# Reshaping a nanobody against an NtrC family response regulator

The target was a DNA-binding NtrC family response regulator from Edaphobacter lichenicola, possibly just one domain of it.

Target sequence: MENPFETQPSIFVVDDEEEIAKMFAVVLQMNLFNAVPYFDPLAALEAAKISPPDYLLTDVMMPGLNGVELAMAVRAIAPECKMLIFSGQDSSGTMTKIANEQGYDFTLVLKPIHPTKMVELIRGL

Starting nanobody, 124 residues: QVQLQESGGGLVQTGGSLRLSCKASGRTSSIDIMAWSRQAPGKQREFVASIRIGTGTTYYSGSVKGRFTVSRDNAKETVYLQMNDLKPEDSAVYYCAAFEFRSRRGGADVIYYWGRGTQVTVSS

In silico complex, binder last:
């Protein structure tokens, strides 16, 4: 397979902790996803309007726009985009569960999570 | 423009060891991370290990942690994967990759390079 990345699913990885977003993007790229890290959820939203991803992976607790709000906004412009939300057992997990009670199909991933487990979850969607 | 060349693959018995090398050449000063992945026949490619070039910080998949060690020699622009206690399920083509992150507002563009791979075969 000479250039596997040209046909691979696209993923936005959103986390205001830059080193986390970059590391997840590396792991996803090594698993043959076209992953792009974002550190600002508003930048991720603007990029999604131009070229929507196949998957959105986002932390919840971020300044400006939280990850659940981001996922709802991206779903409105990219209805086929699949969502994984990294949340704790605190209010971030509650926000995701409330959104899903309203009919969203966000996959909740409880922290801490190993990036290899994240890949398994993506492949199961 | 970065070229990656893997070496050190081969046939080894269960419980044995191998050391893979990945030499980077070309415009290498911008590489942020080098990493290894592997792919066995009929299986999906999977991440194995990575190293941040600037700090030496390493990361491992759960399946290899404690058995494999990634290291670097920046003077030789080479990354190594020391594989100990090899098992038949470690048999795969191992690929080296290099990653450059180019900053942009609110994120980064990812520039990546892949090697051609080196075969590791662990016999039972």
């Amino acid at each position: 397979m000479e250039n596997p990345f040209e046909t691979q699913p696209s993923i936005f990885v959103v986390d205001d902790e830059e080193e986390i977003a970059k590391m997840f993007a590396v792991v996803l790229q090594m698993n043959l996803f076209n992953a792009v890290p974002y550190f600002d959820p508003l930048a991720a939203l603007e990029a999604a309007k131009i070229s929507p991803p196949d998957y959105l992976l986002t932390d919840v607790m971020m300044p400006g726009l939280n990850g659940v709000e981001l996922a709802m906004a991206v779903r409105a412009i990219a209805p086929e985009c699949k969502m994984l939300i990294f949340s704790g057992q605190d209010s971030s997990g509650t926000m995701t569960k409330i959104a899903n009670e309203q009919g969203y199909d966000f996959t909740l991933v409880l922290k801490p999570i190993h990036p290899t487990k994240m890949v398994e979850l993506i492949r199961g969607l | 423009q970065v070229q990656l060349q893997e070496s050190g693959g081969g046939l080894v018995q269960t419980g044995g060891s191998l050391r893979l090398s990945c030499k980077a050449s070309g415009r290498t000063s911008s590489i942020d991370i080098m990493a290894w992945s592997r792919q066995a026949p009929g299986k999906q490619r999977e991440f194995v290990a990575s190293i941040r070039i600037g700090t030496g910080t390493t990361y491992y998949s759960g399946s290899v942690k404690g058995r494999f060690t990634v290291s670097r020699d920046n003077a030789k622009e080479t990354v190594y994967l020391q594989m100990n206690d090899l098992k038949p399920e470690d048999s795969a083509v191992y690929y080296c990759a290099a990653f450059e992150f180019r900053s942009r507002r609110g994120g980064a563009d990812v520039i990546y390079y892949w090697g051609r791979g080196t075969q590791v075969t662990v016999s039972s």

All structures and outcomes here are computed predictions, not laboratory measurements.

The site centred on a target helix bearing the nonpolar Met23, Val26, Val27 and Met30. The binder surrounded Met30 with Ala35, Ser37, Phe47, Ala97, Phe99 and Trp114, while its CDR3 loop formed backbone hydrogen bonds along the target's Pro37 to Asp40, a strand and the loop after it. The target's charged Glu19 and Arg123 offered further polar contacts.

Each variant was built on and compared with the reference, the best design up to that point.

## 1. Y59V/G107A

The Y59V/G107A variant showed improved predicted binding and became the reference. In CDR2, Tyr59 had lain against the target's Met23, Val27 and Pro115, whereas the smaller valine reached only Met23. In CDR3, Gly107 had skimmed Pro37 to Phe39, and alanine now rested against the target's Tyr38. The binder's Phe47 also picked up the target's Thr116. Alanine may have steadied the loop, but neither swap was tested alone.

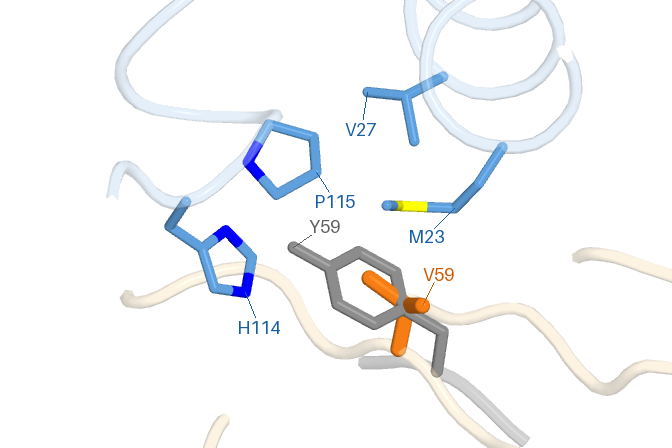
Y59V, with the old side chain in gray, the new one in orange and the target's Met23, Val27, His114 and Pro115 in blue. Only one of the repeated predictions is pictured each time, with dashes for its possible hydrogen bonds; the text follows the consensus of the predictions, so the two can differ.

## 2. V110I/Y112V

The V110I/Y112V pair was predicted to be affinity-enhancing and was carried forward. In CDR3, Ile110 kept valine's contact with the target's Pro37 and, with its extra carbon, also reached Gln29. Tyr112, which in the reference lay against the target's Pro4 and Phe5, gave way to a valine that only grazed Gln29. Either the longer reach or the removal of a bulky ring could have helped.

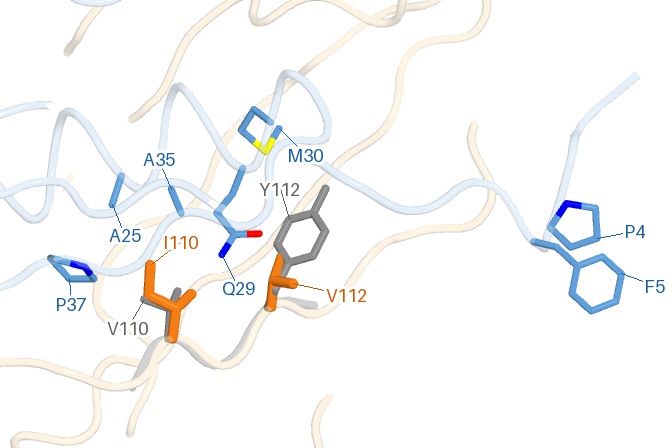
V110I/Y112V beside target residues including Pro4, Phe5, Gln29 and Pro37.

## 3. A35I/F101Q

The A35I/F101Q variant had far poorer predicted binding and could not be placed reliably on the target. The binder's Ala35, in CDR1, had touched the target's Met30, while Phe101, in CDR3, had covered Lys22 and Val26. Isoleucine may have crowded the methionine, and polar glutamine may have been a poor partner for Val26.

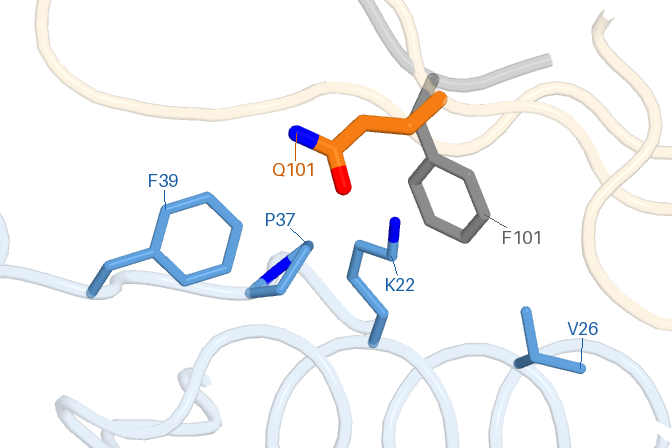
F101Q with the target's Lys22, Val26, Pro37 and Phe39.

## 4. R104Q

The R104Q variant was expected to bind more weakly than the reference. Arg104, in CDR3, had only brushed the target's Val36 and Tyr38, and glutamine made no lasting contact. Arginine's length or charge may have mattered, though such faint contacts explain little.

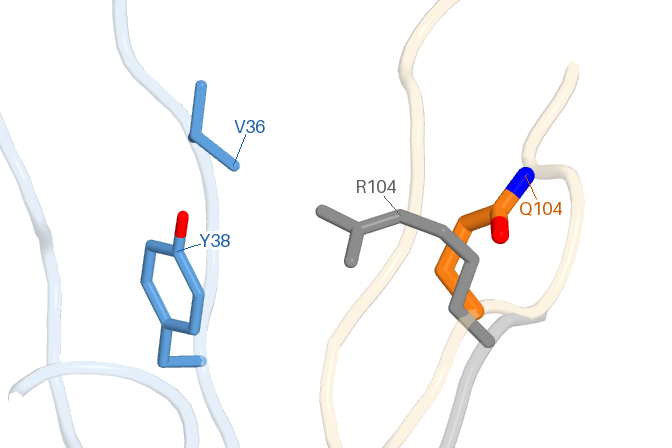
R104Q near the target's Val36 and Tyr38.

## 5. A108V

The binder with A108V underperformed the reference in the predictions. Like alanine, valine at this CDR3 position made a backbone hydrogen bond to the target's Pro37 and leaned on Phe39. It added contacts with Glu18 and Lys22, so touching more of the target was not enough. Perhaps a branched, nonpolar side chain sat awkwardly beside those charged residues.

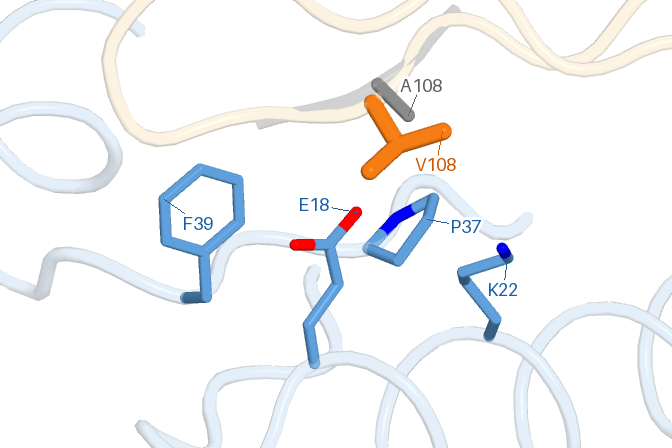
A108V among the target's Glu18, Lys22, Pro37 and Phe39.

## 6. F101L/I110V

The F101L/I110V variant showed essentially unchanged predicted binding, and the reference stayed. Leu101 kept the target's Lys22 but lost Val26, while Val110 met both Gln29 and Pro37, as isoleucine had. Somewhat smaller nonpolar side chains seemed tolerable at both positions, unless opposing effects cancelled.

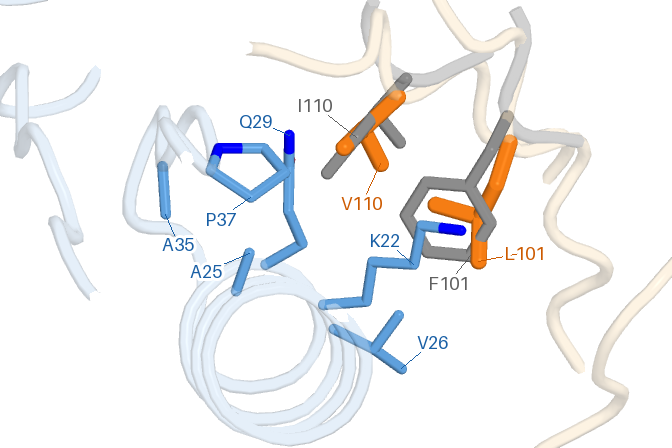
F101L/I110V with target residues including Lys22, Val26, Gln29 and Pro37.

## 7. R104K/G106D

The predictions classed R104K/G106D as strongly affinity-reducing. Lys104 traded arginine's faint contacts for an equally faint one with the target's Phe39. Gly106 had made backbone hydrogen bonds with the target's Phe39 and Asp40. Aspartate kept only the first and pressed against Asp40 and Ala43, bringing two negative charges together. Repulsion and the lost bond were plausible causes, though the lysine may have contributed.

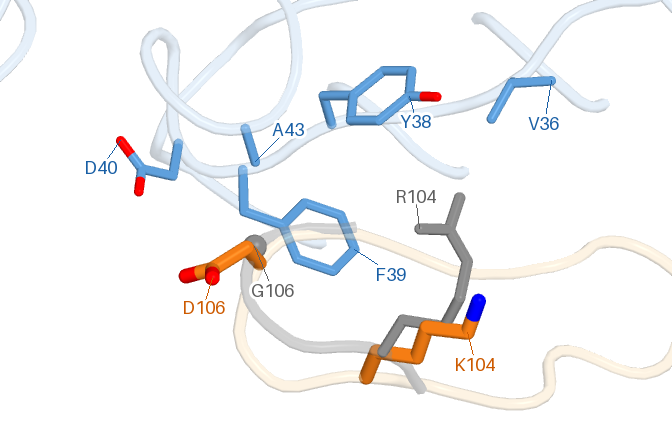
R104K/G106D alongside the target's Val36, Tyr38, Phe39, Asp40 and Ala43.

## 8. F101V/A108P

Modelled binding was far poorer for F101V/A108P, and no dependable complex emerged. Ala108 had shared a backbone hydrogen bond with the target's Pro37, and proline lacks the amide hydrogen needed to donate it. Valine at binder position 101 may also have been too short to cover the target's Lys22 and Val26.

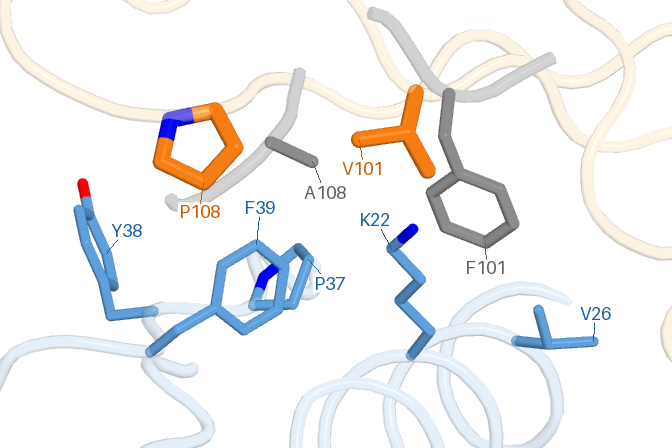
F101V/A108P with the target's Lys22, Val26 and Pro37 to Phe39.

## 9. I33T/F99R

The I33T/F99R variant was expected to bind far more weakly than the reference, and its position on the target was uncertain. Ile33, in CDR1, had touched the target's Val26, and Phe99, in CDR3, had spanned Val26, Gln29 and Met30. Both swaps put polar groups where the binder had faced a largely greasy surface, which probably offered little in exchange for shedding water.

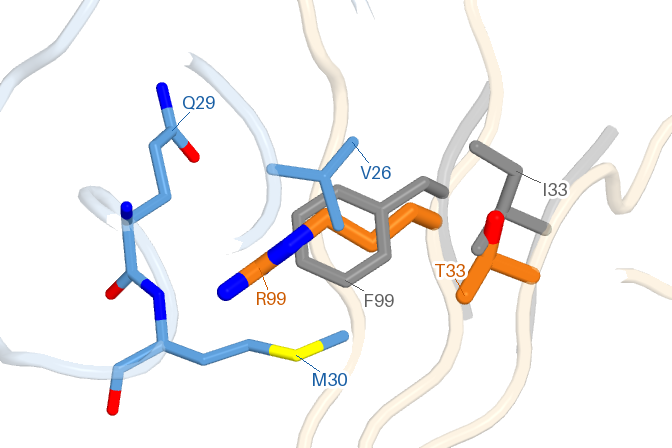
I33T/F99R by the target's Val26, Gln29 and Met30.

## 10. A35L/F101A

The binder with A35L/F101A fell far below the reference in predicted binding, with no trustworthy bound structure. As in variant 3, the binder's Ala35 grew beside the target's Met30 while the ring covering Lys22 and Val26 disappeared. Crowding, lost nonpolar contact or both could have been responsible.

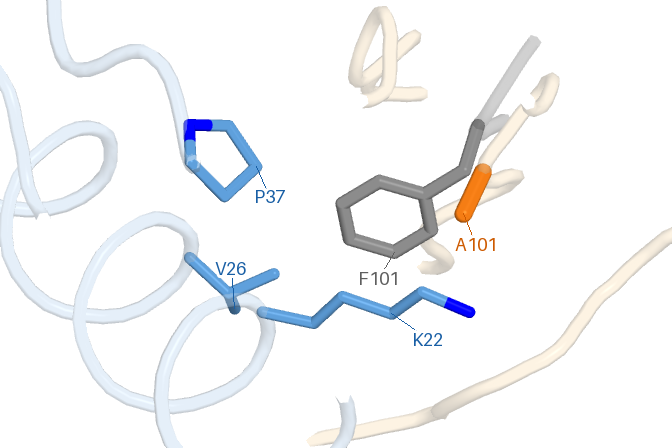
F101A with the target's Lys22, Val26 and Pro37.

## 11. F99L

The F99L variant showed improved predicted binding and took over as the reference. Leucine held on to the target's Val26 and Met30 but gave up Gln29, which the binder's Val112 now contacted. Hydrogen bonds also appeared from the binder's Ser37 to the backbone of the target's Met30, and from Arg104 to the target's Tyr38. This swap came alone, so the gain was its own. A smaller but still nonpolar side chain may have let its neighbours settle closer.

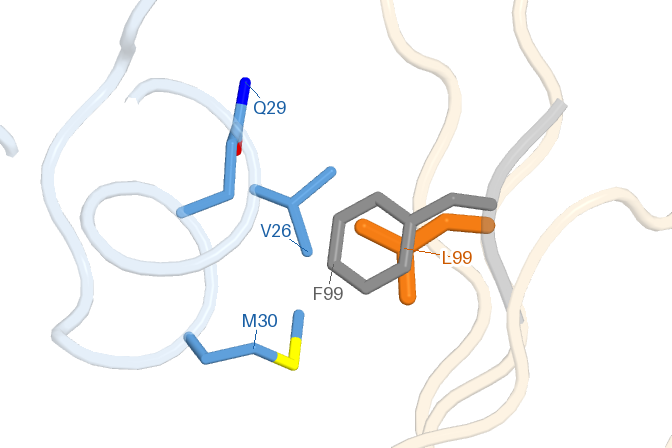
F99L facing the target's Val26, Gln29 and Met30.

## 12. R52K

R52K was computed to be roughly affinity-neutral and was not kept. Lysine preserved this CDR2 position's salt bridge to the target's Glu19. Arginine's close approach to the target's positive Lys22 went away, without evident benefit. Either positive side chain seemed to serve.

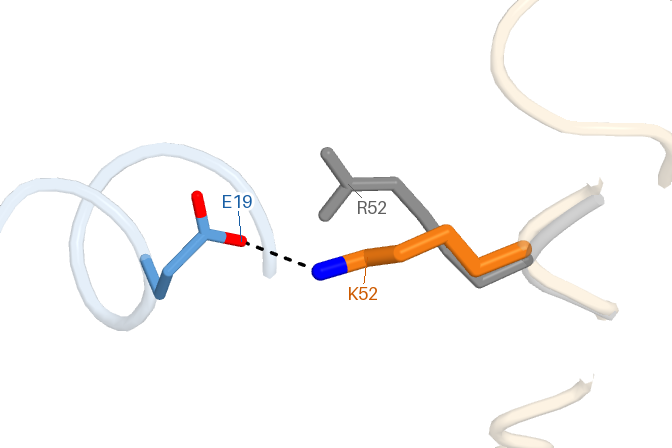
R52K and the target's Glu19.

## 13. G106P/V112T

The G106P/V112T variant had poorer predicted binding. Pro106 kept the backbone bond to the target's Phe39 and touched Asp40 and Ala43 but, like aspartate earlier, lost the bond to Asp40. Val112 had contacted the target's Gln29 and Met30, whereas threonine scarcely reached Gln29. The binder's Arg104 also lost its bond to Tyr38. These losses apparently outweighed a new salt bridge from Arg105 to the target's Glu18 and a contact from Ile110 to the target's Val26.

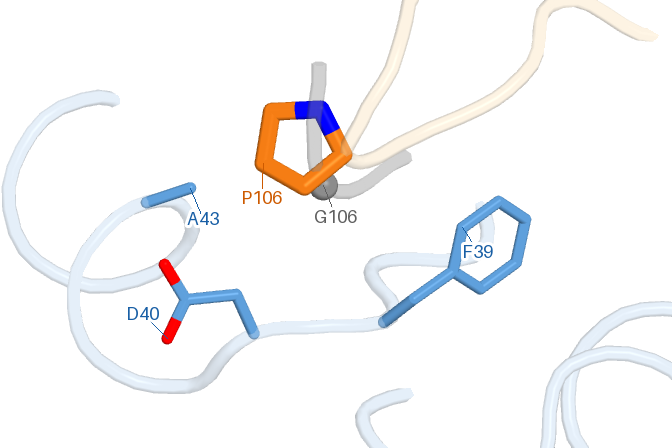
G106P beside the target's Phe39, Asp40 and Ala43.

## 14. L99R

The L99R variant was expected to bind far more weakly than the reference and yielded no reliable placement. Leucine had sat against the target's Val26 and Met30, where burying a charge would presumably be costly. Unlike variant 9, this isolated the arginine, which was enough on its own to upset the modelled complex.

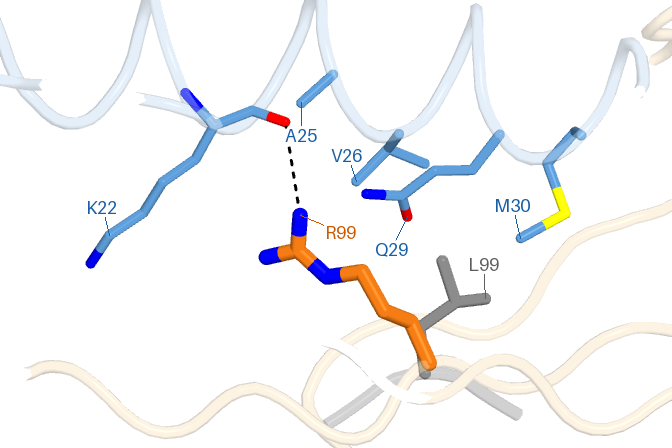
L99R with the target's Lys22, Ala25, Val26, Gln29 and Met30.

## 15. L99Y/I110T

The binder with L99Y/I110T trailed the reference in predicted binding. Tyr99 still met the target's Val26 and Met30. Thr110 hydrogen-bonded to the target's Gln29 but lost isoleucine's contacts with Ala25 and Pro37.

Elsewhere, the binder's Ser37 lost its bond to Met30, and its Gln44 left the target's Arg123 for Leu32. A new salt bridge from the binder's Asp32 to Lys22 and a bond from its Arg52 to the Glu19 backbone did not compensate. Restoring a ring at 99 may have undone leucine's closer fit, though threonine could equally have been at fault.

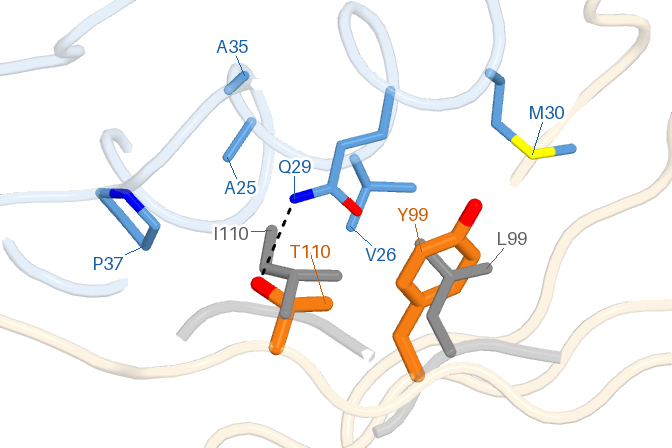
L99Y/I110T among target residues including Ala25, Val26, Gln29, Met30 and Pro37.

## 16. R104I/I110Y

The R104I/I110Y variant showed greatly reduced predicted binding, with no clear bound arrangement. Isoleucine's side chain could not reproduce Arg104's hydrogen bond to the target's Tyr38. Tyrosine may also have been too large for the space Ile110 had filled among the target's Ala25, Gln29 and Pro37.

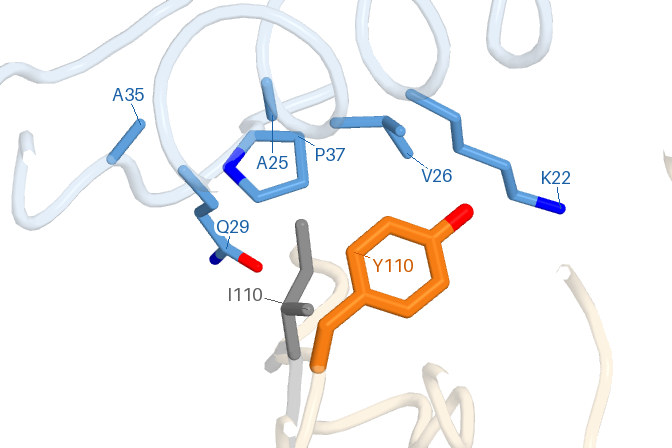
I110Y with target residues including Ala25, Gln29 and Pro37.

## The final design

The best design was variant 11, carrying Y59V/F99L/G107A/V110I/Y112V. It was predicted to bind far better than the start, and its interface was modelled with confidence.

Final sequence: QVQLQESGGGLVQTGGSLRLSCKASGRTSSIDIMAWSRQAPGKQREFVASIRIGTGTTVYSGSVKGRFTVSRDNAKETVYLQMNDLKPEDSAVYYCAALEFRSRRGAADIIVYWGRGTQVTVSS

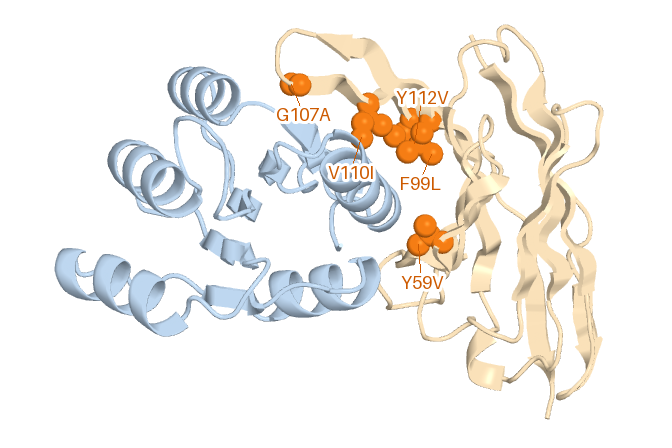
The whole final complex, with the target in pale blue, the binder in pale orange and the side chains that differ from the start as orange spheres.

## What this target wants

The predictions favored a compact nonpolar surface over the target's Val26 and Met30. At binder position 99, leucine beat phenylalanine, and arginine was strongly disfavored. Nearby, the better designs kept Ile33 and a small Ala35, with phenylalanine or leucine at 101, isoleucine or valine at 110 and valine at 112, although those preferences came from paired swaps.

Along the target's Pro37 to Asp40, they favored small CDR3 residues: Gly106 and Ala108 for backbone hydrogen bonds, with Ala107 between them. The final binder's polar contacts included Arg104 to Tyr38, Ser37 to the Met30 backbone, Gln44 and Arg45 to Arg123, and a positive residue at 52 opposite Glu19.

The changes to avoid, going by these predictions, were charge or polarity over the nonpolar helix face, a negative charge beside the target's Asp40, loss of the binder's Arg104, and extra bulk at binder positions 35, 106, 108 or 110.